The target was a bacterial DUF4258 domain-containing protein with the sequence: MREVPNQIISLVKDHQVLFSAKARHQLDTGIFDSDDLIHSVLYGQVVKKERDEERAFHYKYTIIGPARSGITIYSCGKIVNLLEKAYFIITFHETR

The starting binder was an 89-residue minibinder with the sequence: QQQQQLQQQIQQLLQQIQALPPNENTRFLIRMARSIQRIVADPSLSKEERQREAKRILDALDRMKKLVPKSLDYYIEKVKEKVRELGNQ

Structure prediction before any mutation:
């Protein structure tokens, strides 16, 4: 497992975060809020780094880390460049 | 004068977006719209620079539209309309 890249840490600390339609729906209907997802990235570890099929030399990150409650969250996200950079959370789920 | 009308229209659109239920996606759209306001207000930009910025912003809004829930499509398209007006000035 590897540390979360400093660029991702900076983005989530600055609340430069976006959620997919699926992830947004899960937040709106589930037990986690966006602060739990941010917490899981800030105190998590990268367990998988894979090439983004849509953009060469860009990566998707699978991060495992705790929600504020301590429940482990498994998330997949990537850095996107809109007008400003953001960390885009594609999917997430609790483990266990 | 046209610039002042555009600034007022962007401010009105910002107020509409700010009235939506707040979440990370709406907050990010607000940040993008505020970045557009800064470009509109910058007197140092030439017409050619404004057109390049307008294209850059339109491309970014199209990318955002592909990423976020479709409930934001209306507002993203409204911001794009104002950006097209920026590029025509």
């Amino acid at each position: 497992m590897r540390e979360v890249p400093n660029q991702i840490i900076s983005l989530v600390k600055d609340h430069q975060v976006l959620f997919s339609a699926k992830a947004r729906h899960q937040l709106d209907t589930g037990i986690f809020d966006s602060d739990d997802l941010i917490h899981s990235v800030l105190y998590g570890q990268v367990v998988k780094k894979e090439r983004d099929e849509e953009r060469a030399f860009h990566y998707k990150y699978t991060i495992i880390g705790p929600a504020r409650s301590g429940i482990t969250i498994y998330s997949c996200g990537k850095i996107v460049n809109l007008l400003e950079k953001a960390y885009f959370i594609i999917t997430f789920h609790e483990t266990r | 004068q046209q610039q002042q009308q555009l600034q007022q229209q962007i401010q009105q659109l910002l107020q509409q977006i700010q009235a939506l239920p707040p979440n990370e996606n709406t907050r990010f759209l607000i940040r993008m719209a505020r970045s557009i306001q800064r470009i509109v207000a910058d007197p140092s930009l030439s017409k050619e620079e404004r057109q390049r910025e307008a294209k850059r912003i339109l491309d970014a809004l199209d990318r955002m539209k592909k990423l976020v829930p479709k409930s934001l499509d209306y507002y993203i398209e409204k911001v794009k309309e104002k950006v097209r007006e920026l590029g025509n000035q």

The site comprised a target strand (Val17 to Phe19), nearby helical residues including Ala21, Arg24 and Ser34, and a loop bearing Leu82, Leu83 and Glu84 that led into a strand containing Ala86 and Phe88. The binder faced it with helices 2 and 3 and adjoining loops. Nothing was tested experimentally; all structures and effects on binding were computed.

Step 1 made Asn25Met and Met64Leu, which were annotated as probably giving a far worse binder. In helix 2, Asn25 had hydrogen bonded to the backbone of target Phe19, whereas methionine, lacking an amide, held no stable contact. In helix 3, Met64 had rested against target Leu82, but leucine only grazed it and Leu18. Binder Asn23 and Glu24 also lost their contacts with target Arg24 and Ser34, respectively. Either substitution could have been responsible.

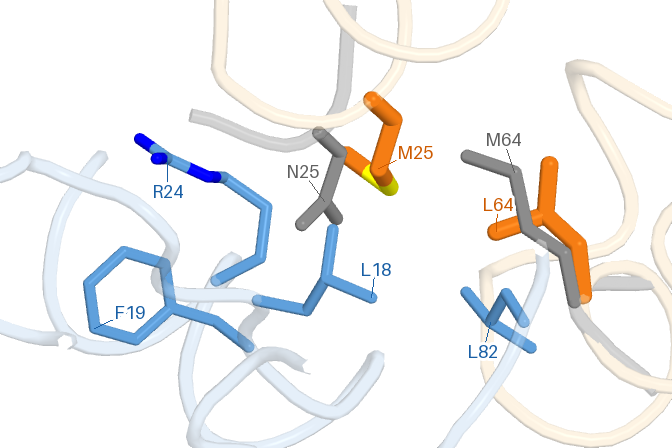
Asn25Met and Met64Leu near target Leu18, Phe19, Arg24 and Leu82, with old side chains gray, new ones orange and target residues blue. Throughout, dashed lines are the polar contacts of just the one model drawn; the discussion ignores those that don't recur across predictions.

Step 2 combined Phe28Leu, Ala60Arg and Pro69Gly, and the result was poorer predicted binding. The Phe28 ring in helix 2 had spanned target Leu18, Leu82, Glu84 and Ala86; the smaller leucine reached Leu18 and Leu83. Arg60 kept alanine's contact with target Leu83 and hydrogen bonded to the Leu82 backbone, while Gly69 gave up proline's contacts with target Ala21 and Arg24. Reduced nonpolar coverage may have outweighed the new bond.

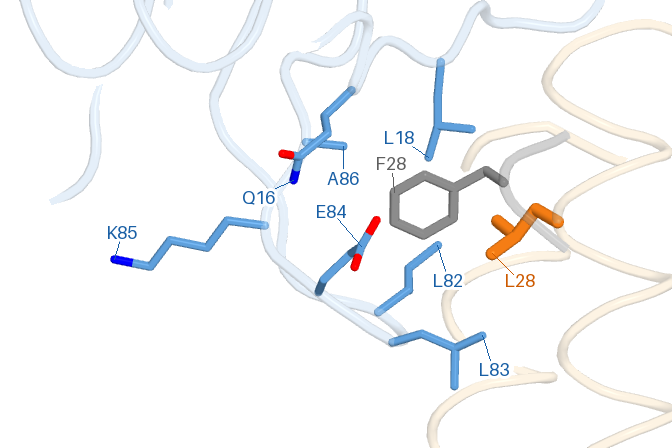
Phe28Leu among target Leu18, Leu82, Leu83, Glu84 and Ala86.

Step 3 introduced Gln1Asn, Gln3Asn and Glu24Asp, which likely beat the running best on predicted binding. Positions 1 and 3 lay away from the interface. In helix 2, Asp24 retained glutamate's contact with target Phe19 and hydrogen bond to Ser34, but lost the Val17 contact and, in this model, the salt bridge to target Arg24. The contacts did not explain the gain. All three substitutions were carried forward.

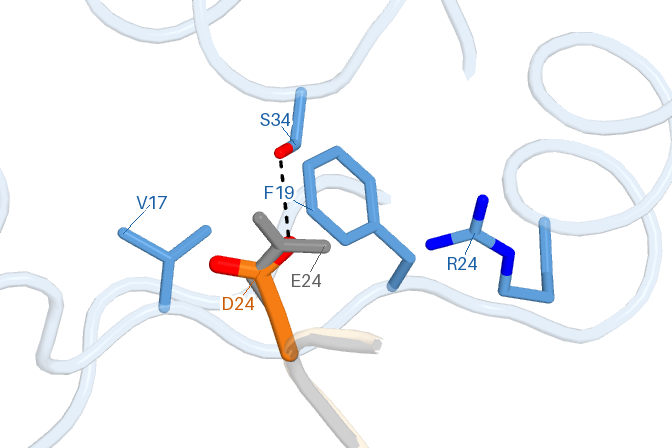
Glu24Asp beside target Val17, Phe19, Arg24 and Ser34.

With Asp24Phe and Pro69Met in step 4, binding was predicted to weaken greatly. The variant could not be placed reliably on the target, so its contacts were unknown. Phenylalanine could not reproduce the Asp24 hydrogen bond to target Ser34, and methionine removed the rigid loop proline beside target Ala21 and Arg24.

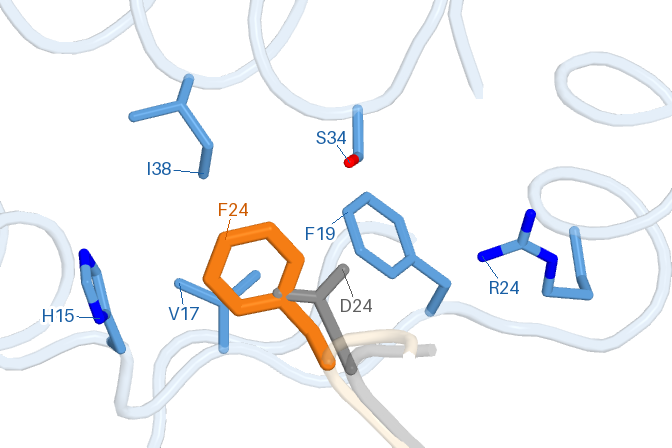
Asp24Phe near target Phe19, Arg24, Ser34 and Ile38.

Step 5 made Leu14Gln and Arg63His, probably yielding a better binder according to the model. Position 14, in helix 1, touched the target in neither form. In helix 3, His63 exchanged arginine's hydrogen bond to the target Asn81 backbone for contact with Leu82. Binder Asn25 and Met32 gained contacts with target Leu18 and Leu82, respectively, and binder Ser35 hydrogen bonded to target Glu84. Closer seating may have helped, although neither substitution was isolated. This became the running best.

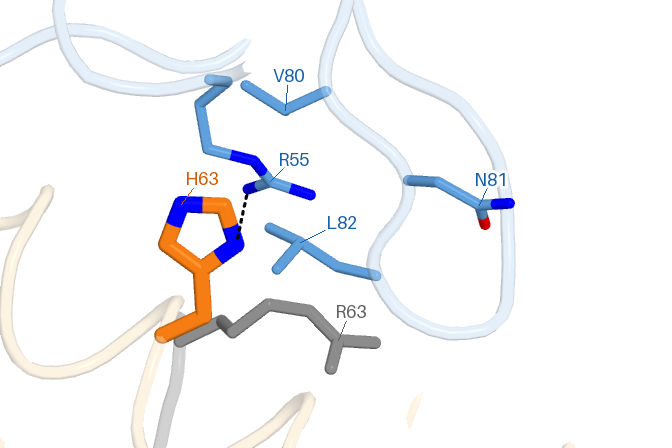
Arg63His near target Arg55, Val80, Asn81 and Leu82.

For step 6, Asn23Phe, Asp24Asn and Phe28Ile, the prediction was far poorer binding. Phe23 lost asparagine's contact with target Arg24. Asn24 still met target Phe19 and Ser34 but, being neutral, could not form the Arg24 salt bridge that Asp24 showed in this comparison. Ile28 touched target Gln16 and Leu18 without reaching the Leu82 loop, and binder Ser35, Ile36 and Arg38 lost their contacts with that loop. New contacts elsewhere evidently did not compensate.

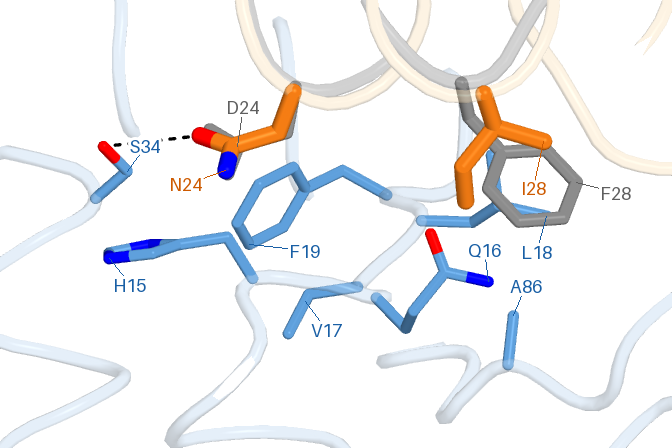
Phe28Ile and Asp24Asn with target Gln16, Leu18, Phe19 and Ser34.

In step 7, Glu49Asp and His63Glu likely tied with the running best on predicted binding. Position 49 remained outside the interface. Glu63 preserved the contact with target Leu82 and added a salt bridge to target Arg55, while the bridge from binder Arg38 to target Glu84 disappeared. These changes may have offset each other, and the pair was not kept.

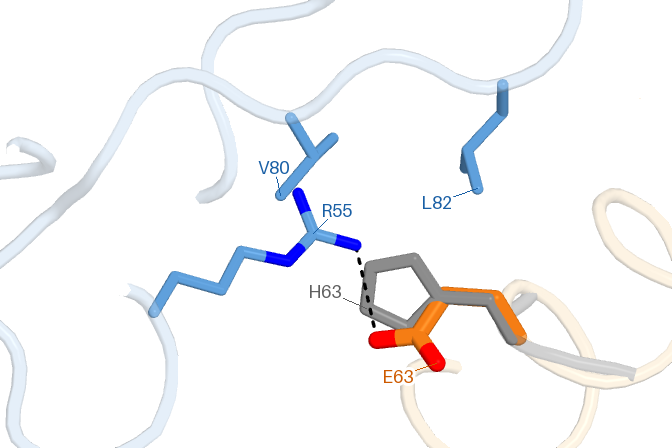
His63Glu beside target Arg55, Val80 and Leu82.

When Asp24Ile and Leu67Phe were introduced in step 8, binding was expected to fall sharply, and no dependable complex emerged. Isoleucine removed the carboxylate that had engaged target Ser34 and Arg24. Leu67, in helix 3, had fitted against target Val80 and Phe88, where an aromatic ring may have been too bulky.

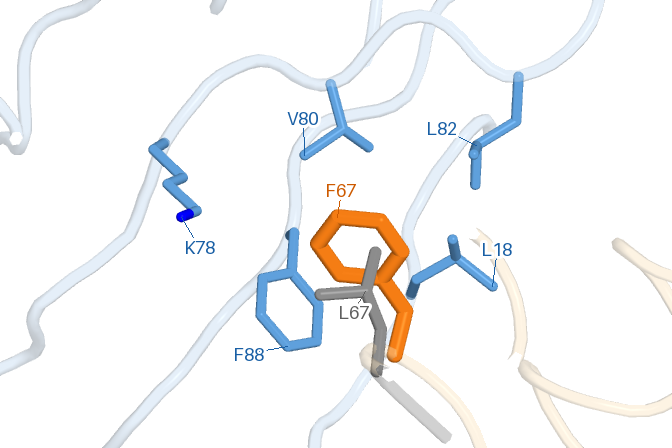
Leu67Phe, laid onto the earlier design's pose, near target Leu18, Val80, Leu82 and Phe88.

Step 9 made Asn23Gln and Phe28Asn, annotated as probably giving a worse binder. The longer Gln23 only brushed target Arg24. Asn28 hydrogen bonded to the backbone of target His15 and Val17 and still touched Leu18, but left Leu82, Glu84 and Ala86. Binder Arg31 also lost its hydrogen bond to target Gln16. The new polar bonds appeared a poor exchange for a broad hydrophobic ring.

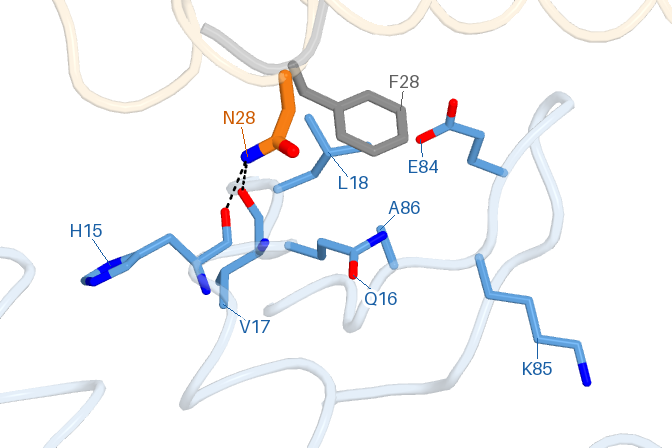
Phe28Asn near target His15, Val17, Leu18, Glu84 and Ala86.

Step 10 combined Phe28His, Ile57Met and Pro69Gln, with much poorer binding as the computed result. No trustworthy arrangement was found. Histidine offered a smaller, more polar ring to the patch around target Leu18, methionine replaced a branched helix 3 residue against target Leu83, and glutamine removed the loop proline. Their contributions could not be separated.

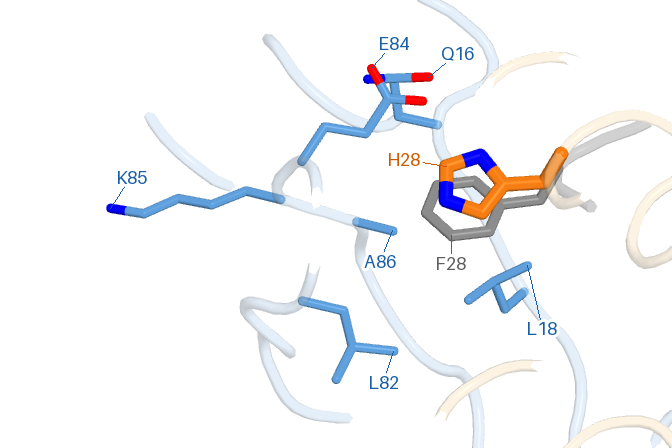
Phe28His among target Leu18, Leu82, Glu84 and Ala86.

In step 11, Ile10Leu and Leu29Phe likely outperformed the running best on predicted binding. Neither position, in helices 1 and 2 respectively, contacted the target steadily before or after. However, binder Ser35 came to lie against target Glu84, and binder Arg56 against target Leu83. Altered packing within the binder may have adjusted how its helices met this loop. Both substitutions were retained.

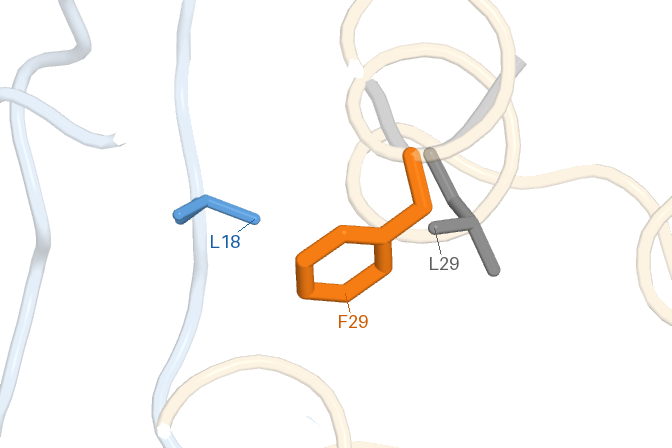
Leu29Phe with target Leu18.

With Asn23Asp, Asn25Met and Leu67Ile in step 12, binding was predicted to weaken considerably. Asp23 lost contact with target Arg24 despite their opposite charges. Met25 touched target Leu18 and Arg24 but forfeited the hydrogen bond to the Phe19 backbone. Ile67 kept target Phe88 and added Leu18 and a backbone hydrogen bond to Arg24. The resemblance to step 1 suggested that the Asn25 bond mattered, although neither step isolated it.

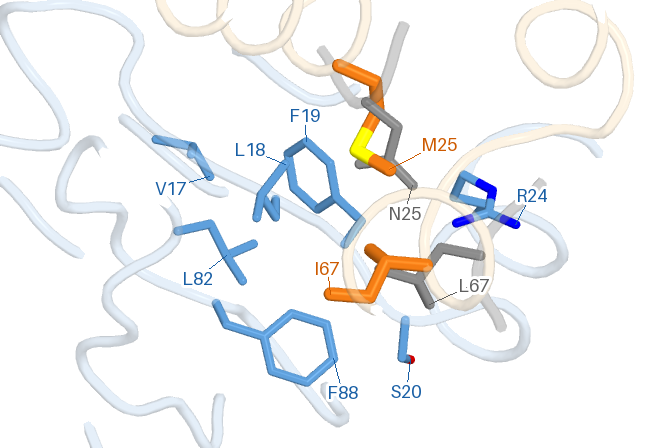
Leu67Ile and Asn25Met near target Leu18, Phe19, Arg24 and Phe88.

Step 13 made Arg56Tyr and Ile57Val, probably producing a far worse binder, and the model could not settle on a binding mode. Both original helix 3 residues had lain against target Leu83. A stiff ring at position 56 and a shorter side chain at 57 may have spoiled the fit around that leucine.

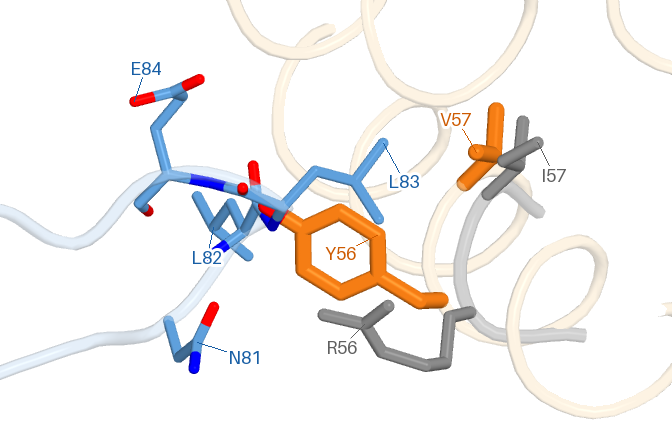
Arg56Tyr and Ile57Val, laid onto the earlier design's pose, beside target Asn81, Leu82, Leu83 and Glu84.

For step 14, Asn23Tyr, Asp24Lys and Arg56Leu, the verdict was far poorer predicted binding, again without a credible complex. Lysine reversed the charge at position 24, and tyrosine enlarged position 23, both near the positive target Arg24. Repulsion or crowding was plausible, as was a disturbed contact between position 56 and target Leu83.

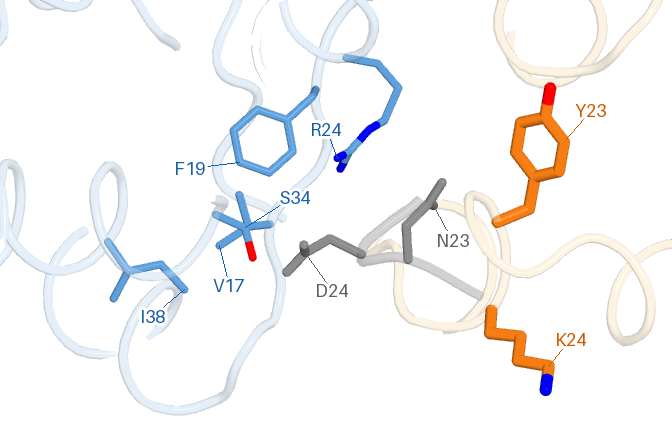
Asp24Lys and Asn23Tyr, laid onto the earlier design's pose, near target Phe19, Arg24 and Ser34.

In step 15, Arg31Ser, Arg38Val and Ile57Val likely lost heavily to the running best on predicted binding. The binder adopted a different orientation. Ser31 and Val57 no longer reached target Gln16 and Leu83, respectively, and Val38 merely skimmed target Leu18 and Phe19 instead of forming arginine's salt bridge with Glu84. Shortening these side chains together may have removed the restraints on the original orientation.

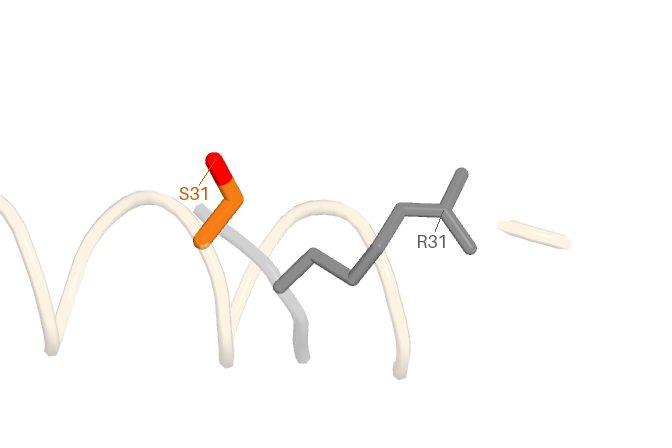
Arg31Ser, with the old binder laid onto the new pose and no target residue close enough to be drawn.

When Asp24Glu and His63Arg were introduced in step 16, binding was expected to stay about the same. Glu24 kept target Phe19 and Ser34 and formed a salt bridge with target Arg24. Arg63 still touched target Leu82 but brought a like charge close to target Arg55. The effects may have cancelled, or both positions may simply have tolerated their starting residues. The running best was unchanged.

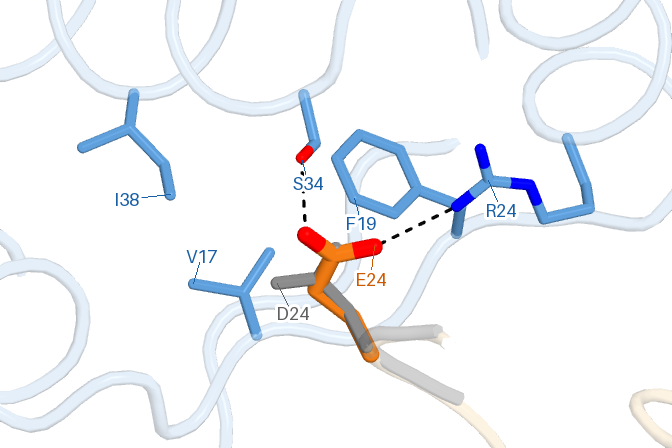
Asp24Glu beside target Val17, Phe19, Arg24 and Ser34.

Step 17 made Ile57Gly and His63Ser, annotated as probably giving a far worse binder, with no reliable placement on the target. Glycine removed the side chain that had met target Leu83 and may have destabilized helix 3. Serine offered target Leu82 less surface than histidine, arginine or glutamate had.

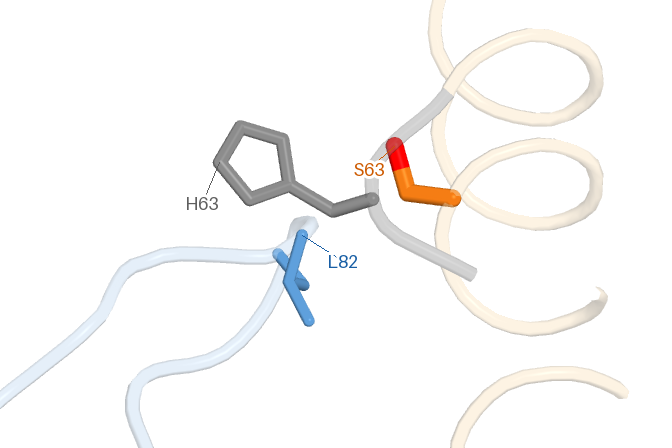
His63Ser beside target Leu82.

Step 18 combined Asn23Val, Arg31Leu and Ser35Asp, and predicted binding was much poorer. The bound arrangement was too uncertain to interpret. Valine and leucine replaced polar residues that had met target Arg24 and Gln16, while Asp35 put a negative charge where serine had touched target Glu84, possibly causing repulsion.

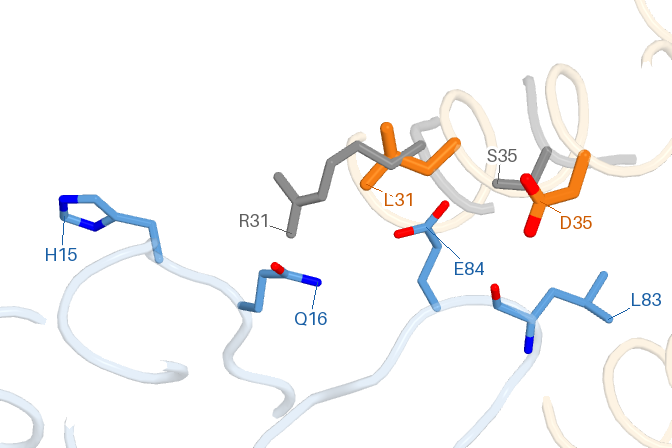
Arg31Leu and Ser35Asp, laid onto the earlier design's pose, near target Gln16, Leu83 and Glu84.

The best design overall came from step 11 and carried Gln1Asn, Gln3Asn, Ile10Leu, Leu14Gln, Glu24Asp, Leu29Phe and Arg63His. It was predicted to bind far better than the starting design, with a confidently modelled interface. Its sequence was: NQNQQLQQQLQQLQQQIQALPPNDNTRFFIRMARSIQRIVADPSLSKEERQREAKRILDALDHMKKLVPKSLDYYIEKVKEKVRELGNQ

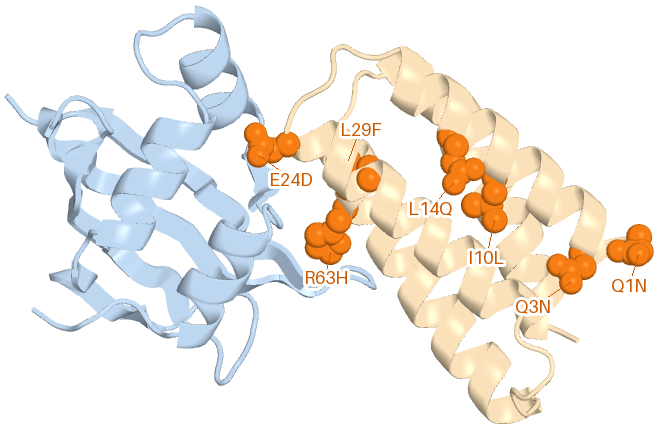
The final complex, with the target pale blue, the binder pale orange and side chains differing from the start shown as orange spheres.

Because substitutions were always made in groups, preferences at single positions remained inferences. Along the target strand, the predictions favored an acidic residue at binder position 24, facing target Ser34 and Arg24, and Asn25 bonding to the Phe19 backbone, with Asn23 preceding them. They favored the large hydrophobic ring of Phe28 between target Leu18 and the Leu82 loop. Binder Met32, Ile36, Arg56, Ile57 and Ala60 enclosed the leucines of that loop, Ser35 and Arg38 met target Glu84, Arg31 met Gln16, and Leu67 met Phe88. Position 63 accepted histidine, glutamate or arginine against target Leu82, and every gain included substitutions outside the interface.

The predictions disfavored designs that removed the acid at position 24, replaced Asn23, Asn25, Phe28 or Pro69, or shortened Ile57. Designs that lost the positive charge of Arg38 or placed an acid at position 35, both facing target Glu84, were also expected to bind poorly.